# Mutating a minibinder against a Corynebacterium helix-turn-helix protein

Our starting design is an 82-residue minibinder that lays its third strand alongside a strand of the target, a helix-turn-helix domain-containing protein from Corynebacterium. Its sheet also rests against target helices, while its own helix flanks the paired strands.

Target sequence: MHHYKESCFILTPEEATKVARTLLEANAALARQGAKIPASMIAFANAVYANVKTQKPIEDTGETVEYEQITSSEAARILGCGEPNVRALARAGRLPGAKPQGFWVFNRSDVVAFRDYRE

Starting binder: SIKSLILTMEIRKQEIGGKTYYFVELDVKRPLTKKDRLEAKRFAYEEVKYLVPEKNVKFKVKIFKISPKLYLVIVEVIPKNQ

The predicted pose of the binder on its target:
């Protein structure tokens, strides 16, 4: 919606959030009964919530988290060891990691936590 | 475990304003505590990262309480050093 002189409606963030919440609640209730709300309404509700963060800085009570993906090479540099050691730690389950595309990836904060809390 | 609290999970991918989002809707057995919400964000991140083919990314994760037993976890996929 680009132009609103005659054919659009403007919602405050609070109004848009109330509508989005109602849509998501209704969808969940209908889903429990085997029914569906139109996908476009869910997409709208999701879009509202994706933008809410810019409208509520003081209510961010730690509900936002960032996970930075890093390679075994970068993890090795953080841990001060070789890449084979990083991969061994990952295979043993001692360092959280994953191979979603056939190569190891790690969360930077997990690697930093491992570094800081190891013996 | 957060896994034991989740009744259903639905993941939808959306592109909004050139940004890539995954919306993880969680129906749960009881209202989530602050600790549960932290675990839910981590759980959603773990599920979403297997759907993301890009290697050089970071994930920004937020959680919203929609109702006492319905939560929306929003996972934004952000390119690192485009």
């Amino acid at each position: 919606m680009h132009h609103y002189k005659e054919s659009c409606f403007i919602l405050t963030p609070e109004e848009a959030t109330k509508v989005a919440r109602t849509l998501l609640e209704a969808n969940a209730a209908l889903a429990r009964q085997g029914a569906k709300i139109p996908a476009s309404m869910i997409a709208f509700a999701n879009a509202v919530y994706a933008n809410v963060k810019t409208q509520k800085p003081i209510e961010d009570t730690g509900e936002t988290v960032e996970y930075e993906q890093i390679t075994s090479s970068e993890a090795a540099r953080i841990l001060g060891c070789g890449e084979p050691n990083v991969r061994a730690l990952a295979r043993a389950g001692r360092l959280p990691g994953a191979k979603p595309q056939g190569f190891w990836v790690f969360n930077r904060s997990d690697v930093v936590a491992f570094r800081d809390y190891r013996e | 475990s957060i896994k034991s609290l989740i009744l259903t999970m639905e993941i939808r991918k959306q592109e909004i304003g050139g940004k890539t989002y995954y919306f993880v809707e969680l129906d749960v057995k009881r209202p989530l505590t602050k600790k549960d919400r932290l675990e839910a964000k981590r759980f959603a991140y773990e599920e979403v990262k297997y759907l993301v083919p890009e290697k050089n990314v970071k994930f920004k994760v937020k959680i919203f309480k929609i109702s006492p037993k319905l939560y929306l976890v929003i996972v934004e996929v952000i390119p690192k050093n485009q």

Every structure and binding verdict here comes from computation, not measurement.

## Leu72 to Asn

Problem: If we change Leu72 to Asn in the binder's fourth strand, does predicted binding go down?

Solution: No, it goes up. Leucine packs against target Tyr49, whereas asparagine hydrogen-bonds to target Asn46, suggesting that a polar partner suits this spot. This becomes the working design.

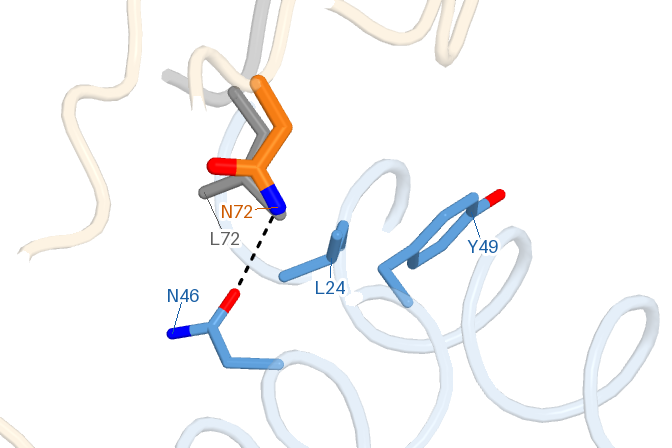
Leu72 to Asn, with the old side chain gray, the new one orange, and target Leu24, Asn46 and Tyr49 blue. Only one of the repeated predictions is pictured each time, with dashes for its possible hydrogen bonds; the text counts only contacts that most of the models share.

## Lys62 to Gln, Ile63 to Leu

Problem: Would Lys62 to Gln with Ile63 to Leu, both in the third strand, make a stronger or weaker candidate?

Solution: Neither; it is predicted to be about equivalent. Position 62 loosens its contact with target Thr64, and position 63 only grazes the target loop either way. We keep neither mutation.

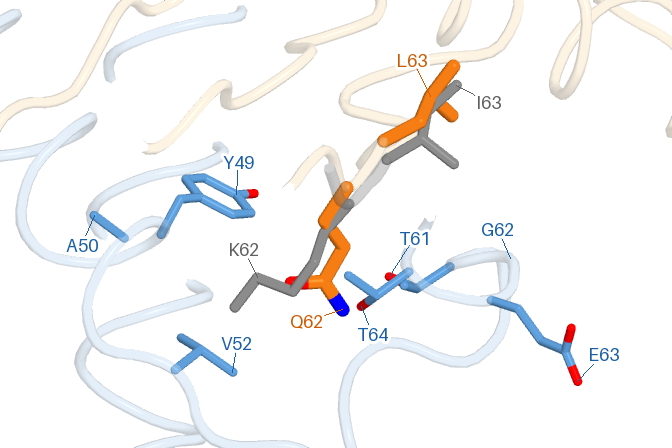
Lys62 to Gln and Ile63 to Leu near target Thr61 through Thr64.

## Lys41 to Leu, Phe64 to Tyr, Ile66 to Val

Problem: After Lys41 to Leu, Phe64 to Tyr and Ile66 to Val, is binding expected to fall?

Solution: Yes, it falls. In the binder's helix, Leu41 cannot make lysine's hydrogen bond to the target Glu63 backbone. In the third strand, Tyr64 leaves target Tyr49 for Asp60, and the smaller Val66 loses target Arg21, Leu24 and Tyr49. The binder shifts, and we discard all three without isolating a culprit.

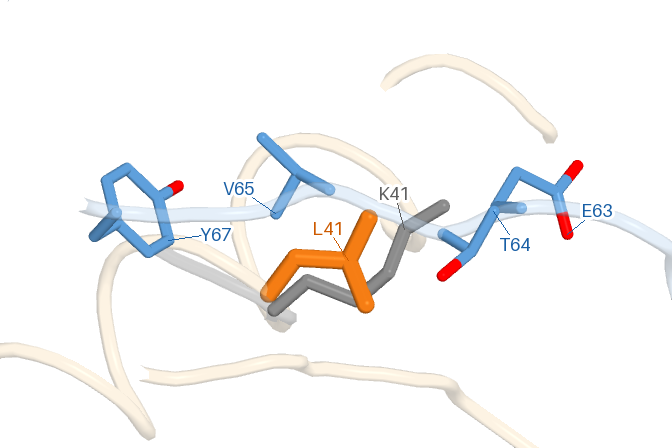
Lys41 to Leu near target Glu63, Thr64 and Val65, with the old binder overlaid on the new pose.

## Lys49 to Ile, Ile63 to Leu

Problem: If we introduce Lys49 to Ile and Ile63 to Leu, does modelled binding drop?

Solution: No, it rises. Helix position 49 still rests on target Ala98, and position 63 still brushes target Thr61, so the contacts do not explain the gain. Perhaps nonpolar isoleucine suits alanine better. Both mutations join the working design.

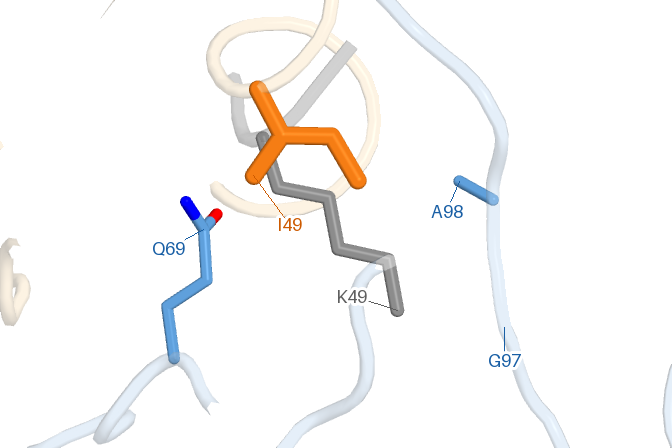
Lys49 to Ile near target Gln69, Gly97 and Ala98.

## Tyr21 to Arg, Lys62 to Glu

Problem: Would Tyr21 to Arg with Lys62 to Glu bind more strongly or more weakly?

Solution: More weakly, the prediction says. Second-strand Arg21 retains target Ala50, while position 62 moves from target Thr64 to Gly62. Binder Gln14 and Ile16 lose contacts with a target helix. Glutamate may also sit poorly beside this acidic target loop. The working design stands.

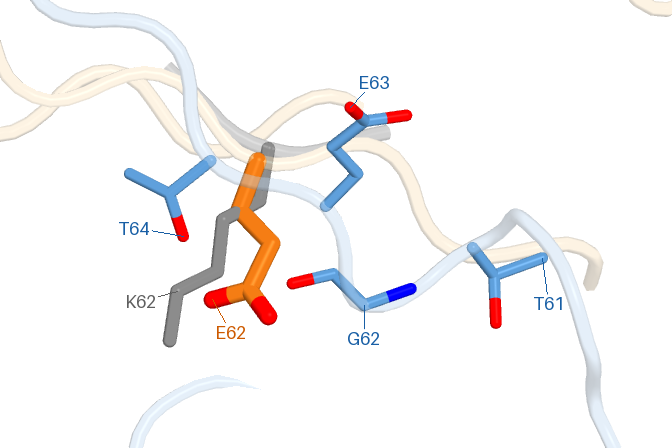
Lys62 to Glu near target Thr61 through Thr64.

## Gln14 to Ile, Arg42 to Lys, Phe64 to His

Problem: After Gln14 to Ile, Arg42 to Lys and Phe64 to His, does predicted binding decline?

Solution: Yes, sharply. First-strand Ile14 lacks the amide that hydrogen-bonds to target Ala43 and Asn46. In the helix, Lys42 keeps the charge but loses the salt bridge to target Asp110 and most contact with Tyr67. His64 still meets target Tyr49, making the other two likelier causes. We keep none.

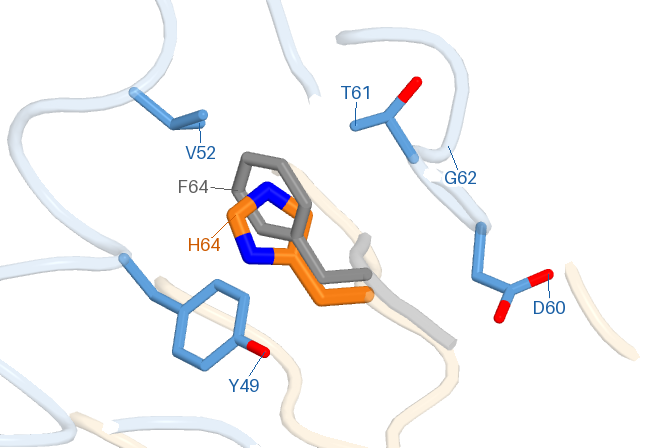
Phe64 to His near target Tyr49 and Val52.

## Tyr45 to Met, Val52 to Ala

Problem: If we introduce Tyr45 to Met and Val52 to Ala, does computed binding go down?

Solution: Yes, by a lot. Helix position 45 still touches target Tyr67, but loop position 52 loses its faint contact with target Gln101. Binder Lys55 and Val57 also release target Gln69, so the larger originals may brace this region. They stay.

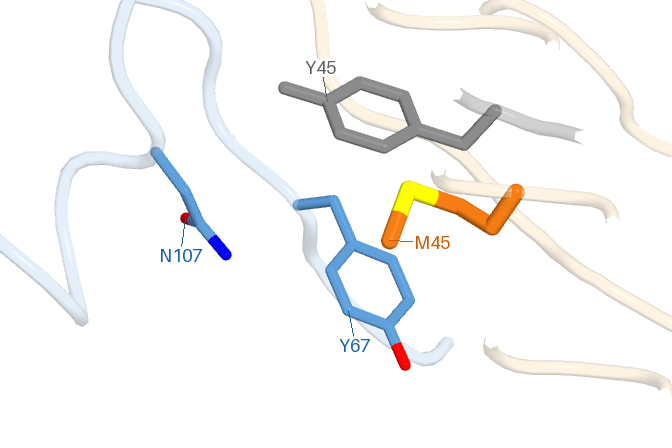
Tyr45 to Met near target Tyr67 and Asn107.

## Phe23 to Asp, Lys62 to Gln

Problem: Would Phe23 to Asp with Lys62 to Gln give a stronger or weaker candidate?

Solution: Weaker, by prediction. Second-strand Phe23 lies against target Asn46 and Ala50, whereas small, charged aspartate finds no lasting partner. The binder shifts, and the lost packing probably outweighs Gln62's new hydrogen bond to target Thr64. Both are dropped.

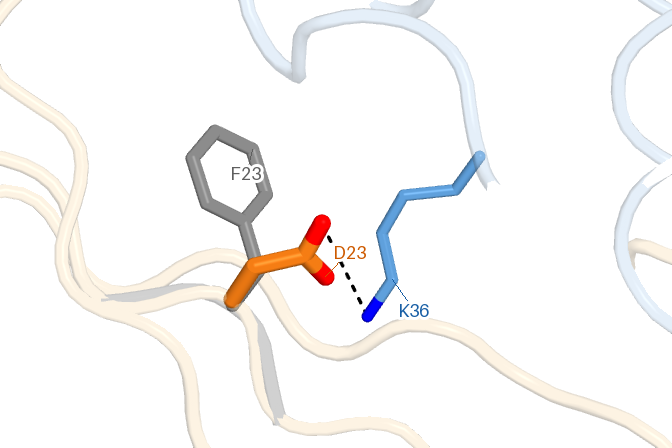
Phe23 to Asp with target Lys36, the old binder overlaid on the new pose.

## Glu25 to Phe, Val61 to Leu

Problem: After Glu25 to Phe and Val61 to Leu, is binding expected to fall?

Solution: No, it stays about level. Second-strand Phe25 firms up a glancing contact with target Leu24, and Leu61 preserves valine's contacts with target Val65 and Tyr67. Binder Asn72 loses its hydrogen bond, however, perhaps cancelling any gain. The working design is unchanged.

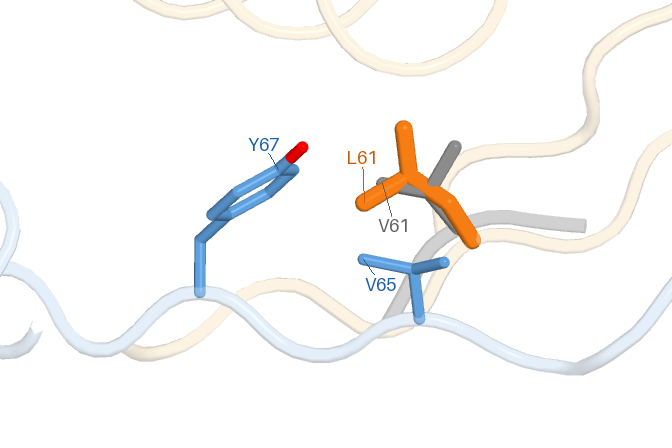
Val61 to Leu near target Val65 and Tyr67.

## Lys55 to Gln, Phe59 to Gln, Ile74 to Gln

Problem: If we change Lys55, Phe59 and Ile74 all to Gln, does predicted binding go down?

Solution: No, it goes up. Loop residue Gln55 and third-strand Gln59 keep their backbone bonds, and each adds a hydrogen bond to target Gln69. Position 55 also trades target Phe103 for Pro100 and Val105. These gains plausibly outweigh the contacts lost as the binder shifts, including position 74's with target Tyr49. We adopt all three.

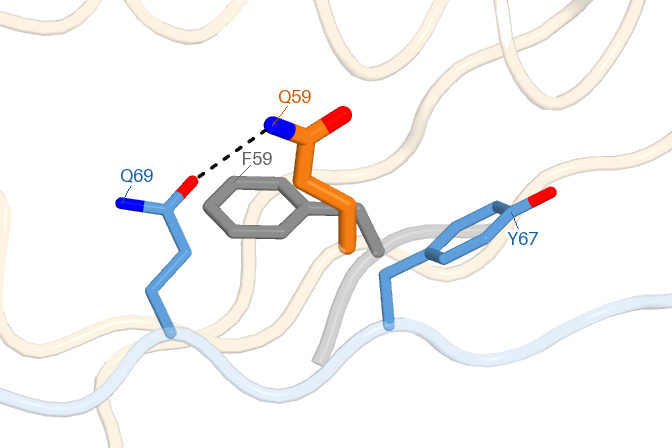
Phe59 to Gln near target Tyr67 and Gln69.

## Ile16 to Ala, Lys80 to His

Problem: Would Ile16 to Ala with Lys80 to His strengthen or weaken modelled binding?

Solution: It weakens greatly. First-strand position 16 loses only a marginal contact with target Ala43. Loop residue His80 hydrogen-bonds to target Glu68 but lacks lysine's salt bridge and its bond to the target Gln69 backbone. Losing that charge may matter, though the pose also moves. We keep neither.

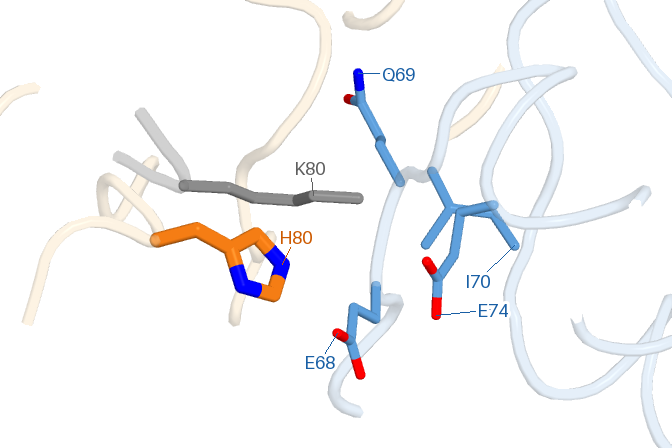
Lys80 to His near target Glu68 and Gln69.

## Gln55 to Asn, Lys65 to Arg

Problem: After Gln55 to Asn and Lys65 to Arg, does predicted binding fall?

Solution: Yes, steeply. Asn55, one carbon shorter, loses the side-chain bond to target Gln69 and the contact with Pro100. Third-strand Arg65 gains a salt bridge and backbone bond to target Glu59 in a shifted pose, apparently too little compensation. Both are discarded.

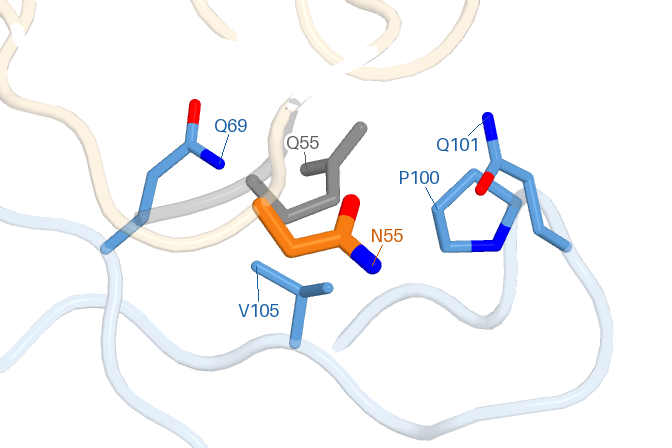
Gln55 to Asn near target Gln69, Pro100 and Val105, with the binders overlaid.

## Arg42 to Glu, Leu63 to Met

Problem: If we introduce Arg42 to Glu and Leu63 to Met, does computed binding drop?

Solution: Yes, it drops a long way. Glu42 loses the salt bridge to target Asp110 and presumably repels it. Met63 gains backbone bonds to target Thr61, but the binder moves and its Gln55 stops bonding to target Gln69. The working design stands.

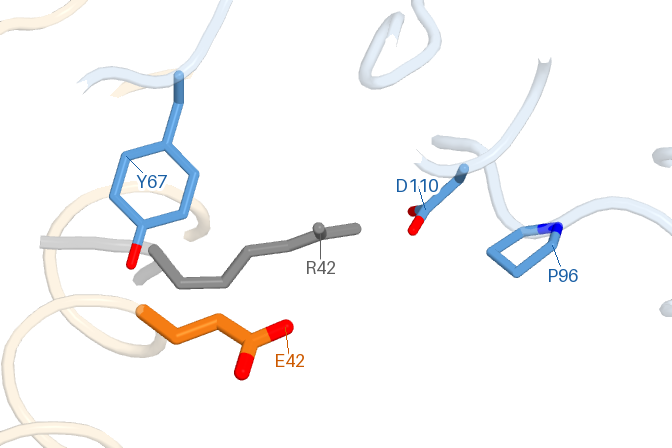
Arg42 to Glu near target Tyr67, Pro96 and Asp110.

## Gln55 to Phe, Gln59 to Lys

Problem: Would Gln55 to Phe with Gln59 to Lys be a stronger or weaker candidate?

Solution: Weaker, as modelled. Lys59 preserves glutamine's bonds to target Tyr67 and Gln69. Phe55 exchanges target Pro100 for Ile70 and Thr71 in an altered pose, but its ring cannot replace the amide's bond to target Gln69, a possible reason for the decline. Neither carries forward.

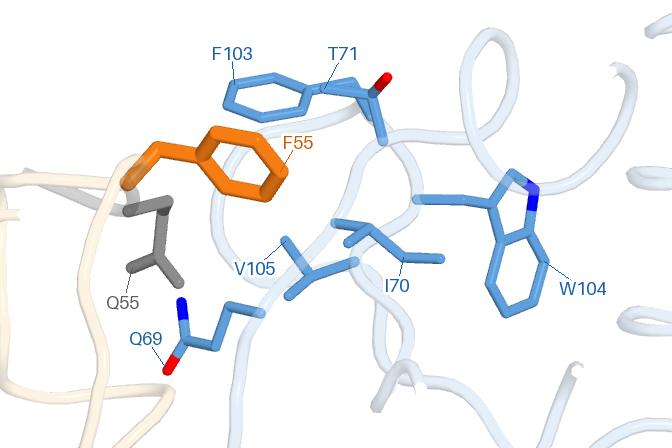
Gln55 to Phe near target Gln69, Ile70, Thr71 and Val105, with the binders overlaid.

## Lys62 to Gln, Phe64 to His

Problem: After Lys62 to Gln and Phe64 to His, is binding expected to go down?

Solution: No, it goes up instead. Position 62 goes from skimming the target loop to resting on its Thr61, and position 64 moves from target Ala50 to Tyr49. Binder Arg12 and Gln14 regain target Ile42 and Ala43. Each mutation also appears in a poorer design, so context seems to matter. We adopt both.

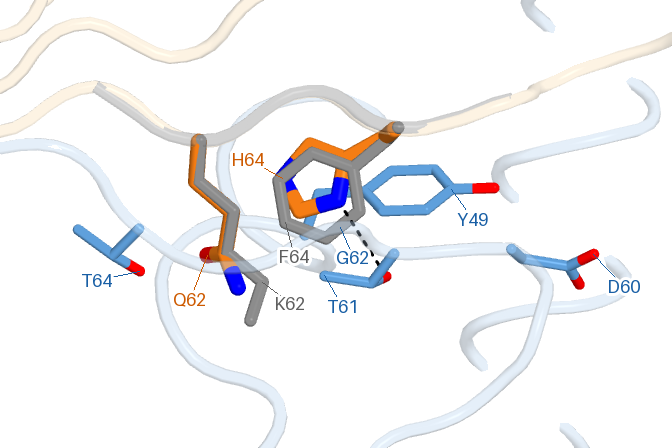
Phe64 to His and Lys62 to Gln near target Tyr49 and Thr61, with the binders overlaid.

## Lys58 to Leu, Leu63 to Val

Problem: If we introduce Lys58 to Leu and Leu63 to Val, does predicted binding go down?

Solution: Yes, severely. Leu58 loses lysine's contact with acidic target Glu68, and Val63 loses the backbone bond to target Gly62. Binder Lys41 and Arg42 also lose hydrogen bonds as the pose changes, suggesting a disturbance spreading from the third strand. We keep neither.

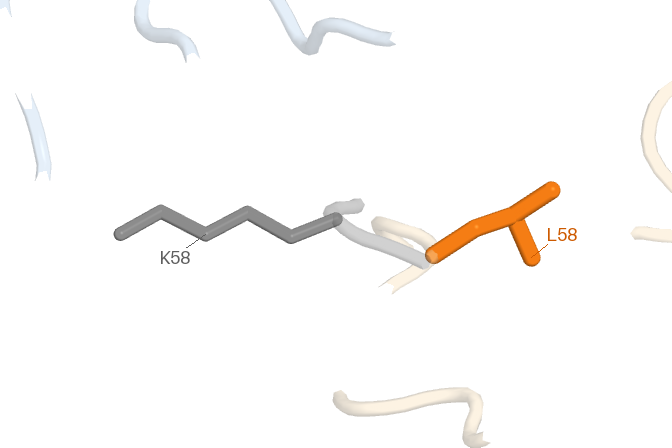
Lys58 to Leu with the binders overlaid and no target residue near enough to draw.

## What this target wants

The best design carries Lys49 to Ile, Lys55 to Gln, Phe59 to Gln, Lys62 to Gln, Ile63 to Leu, Phe64 to His, Leu72 to Asn and Ile74 to Gln. It is predicted to bind far better than the start, with a confidently modelled interface.

Final binder: SIKSLILTMEIRKQEIGGKTYYFVELDVKRPLTKKDRLEAKRFAYEEVIYLVPEQNVKQKVQLHKISPKLYNVQVEVIPKNQ

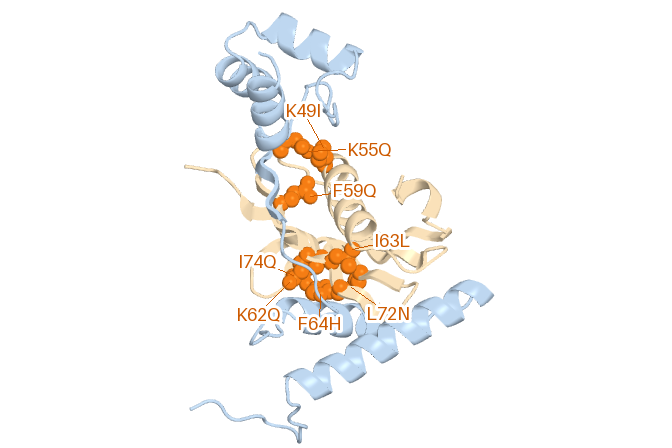
The final complex, with the target pale blue, the binder pale orange and mutated side chains as orange spheres.

The predictions favor a third strand whose backbone pairs with the target through binder positions 57, 59, 61, 63 and 65. Around it, they favor glutamines at 55 and 59 for target Gln69, and positive Arg42 and Lys80 for target Asp110 and Glu68. Against the target helices, they favor binder amides Gln14 and Asn72 alongside nonpolar Phe23 and Ile66. On the binder's helix, aromatic Tyr45 covers target Tyr67, and nonpolar Ile49 covers target Ala98.

They disfavor designs that reverse the charge at binder position 42, remove it at 58 or 80, put an acid at 23, shorten Gln55 or trim the packing at 45 and 66. Since those mutations all come with companions, each warning remains an inference.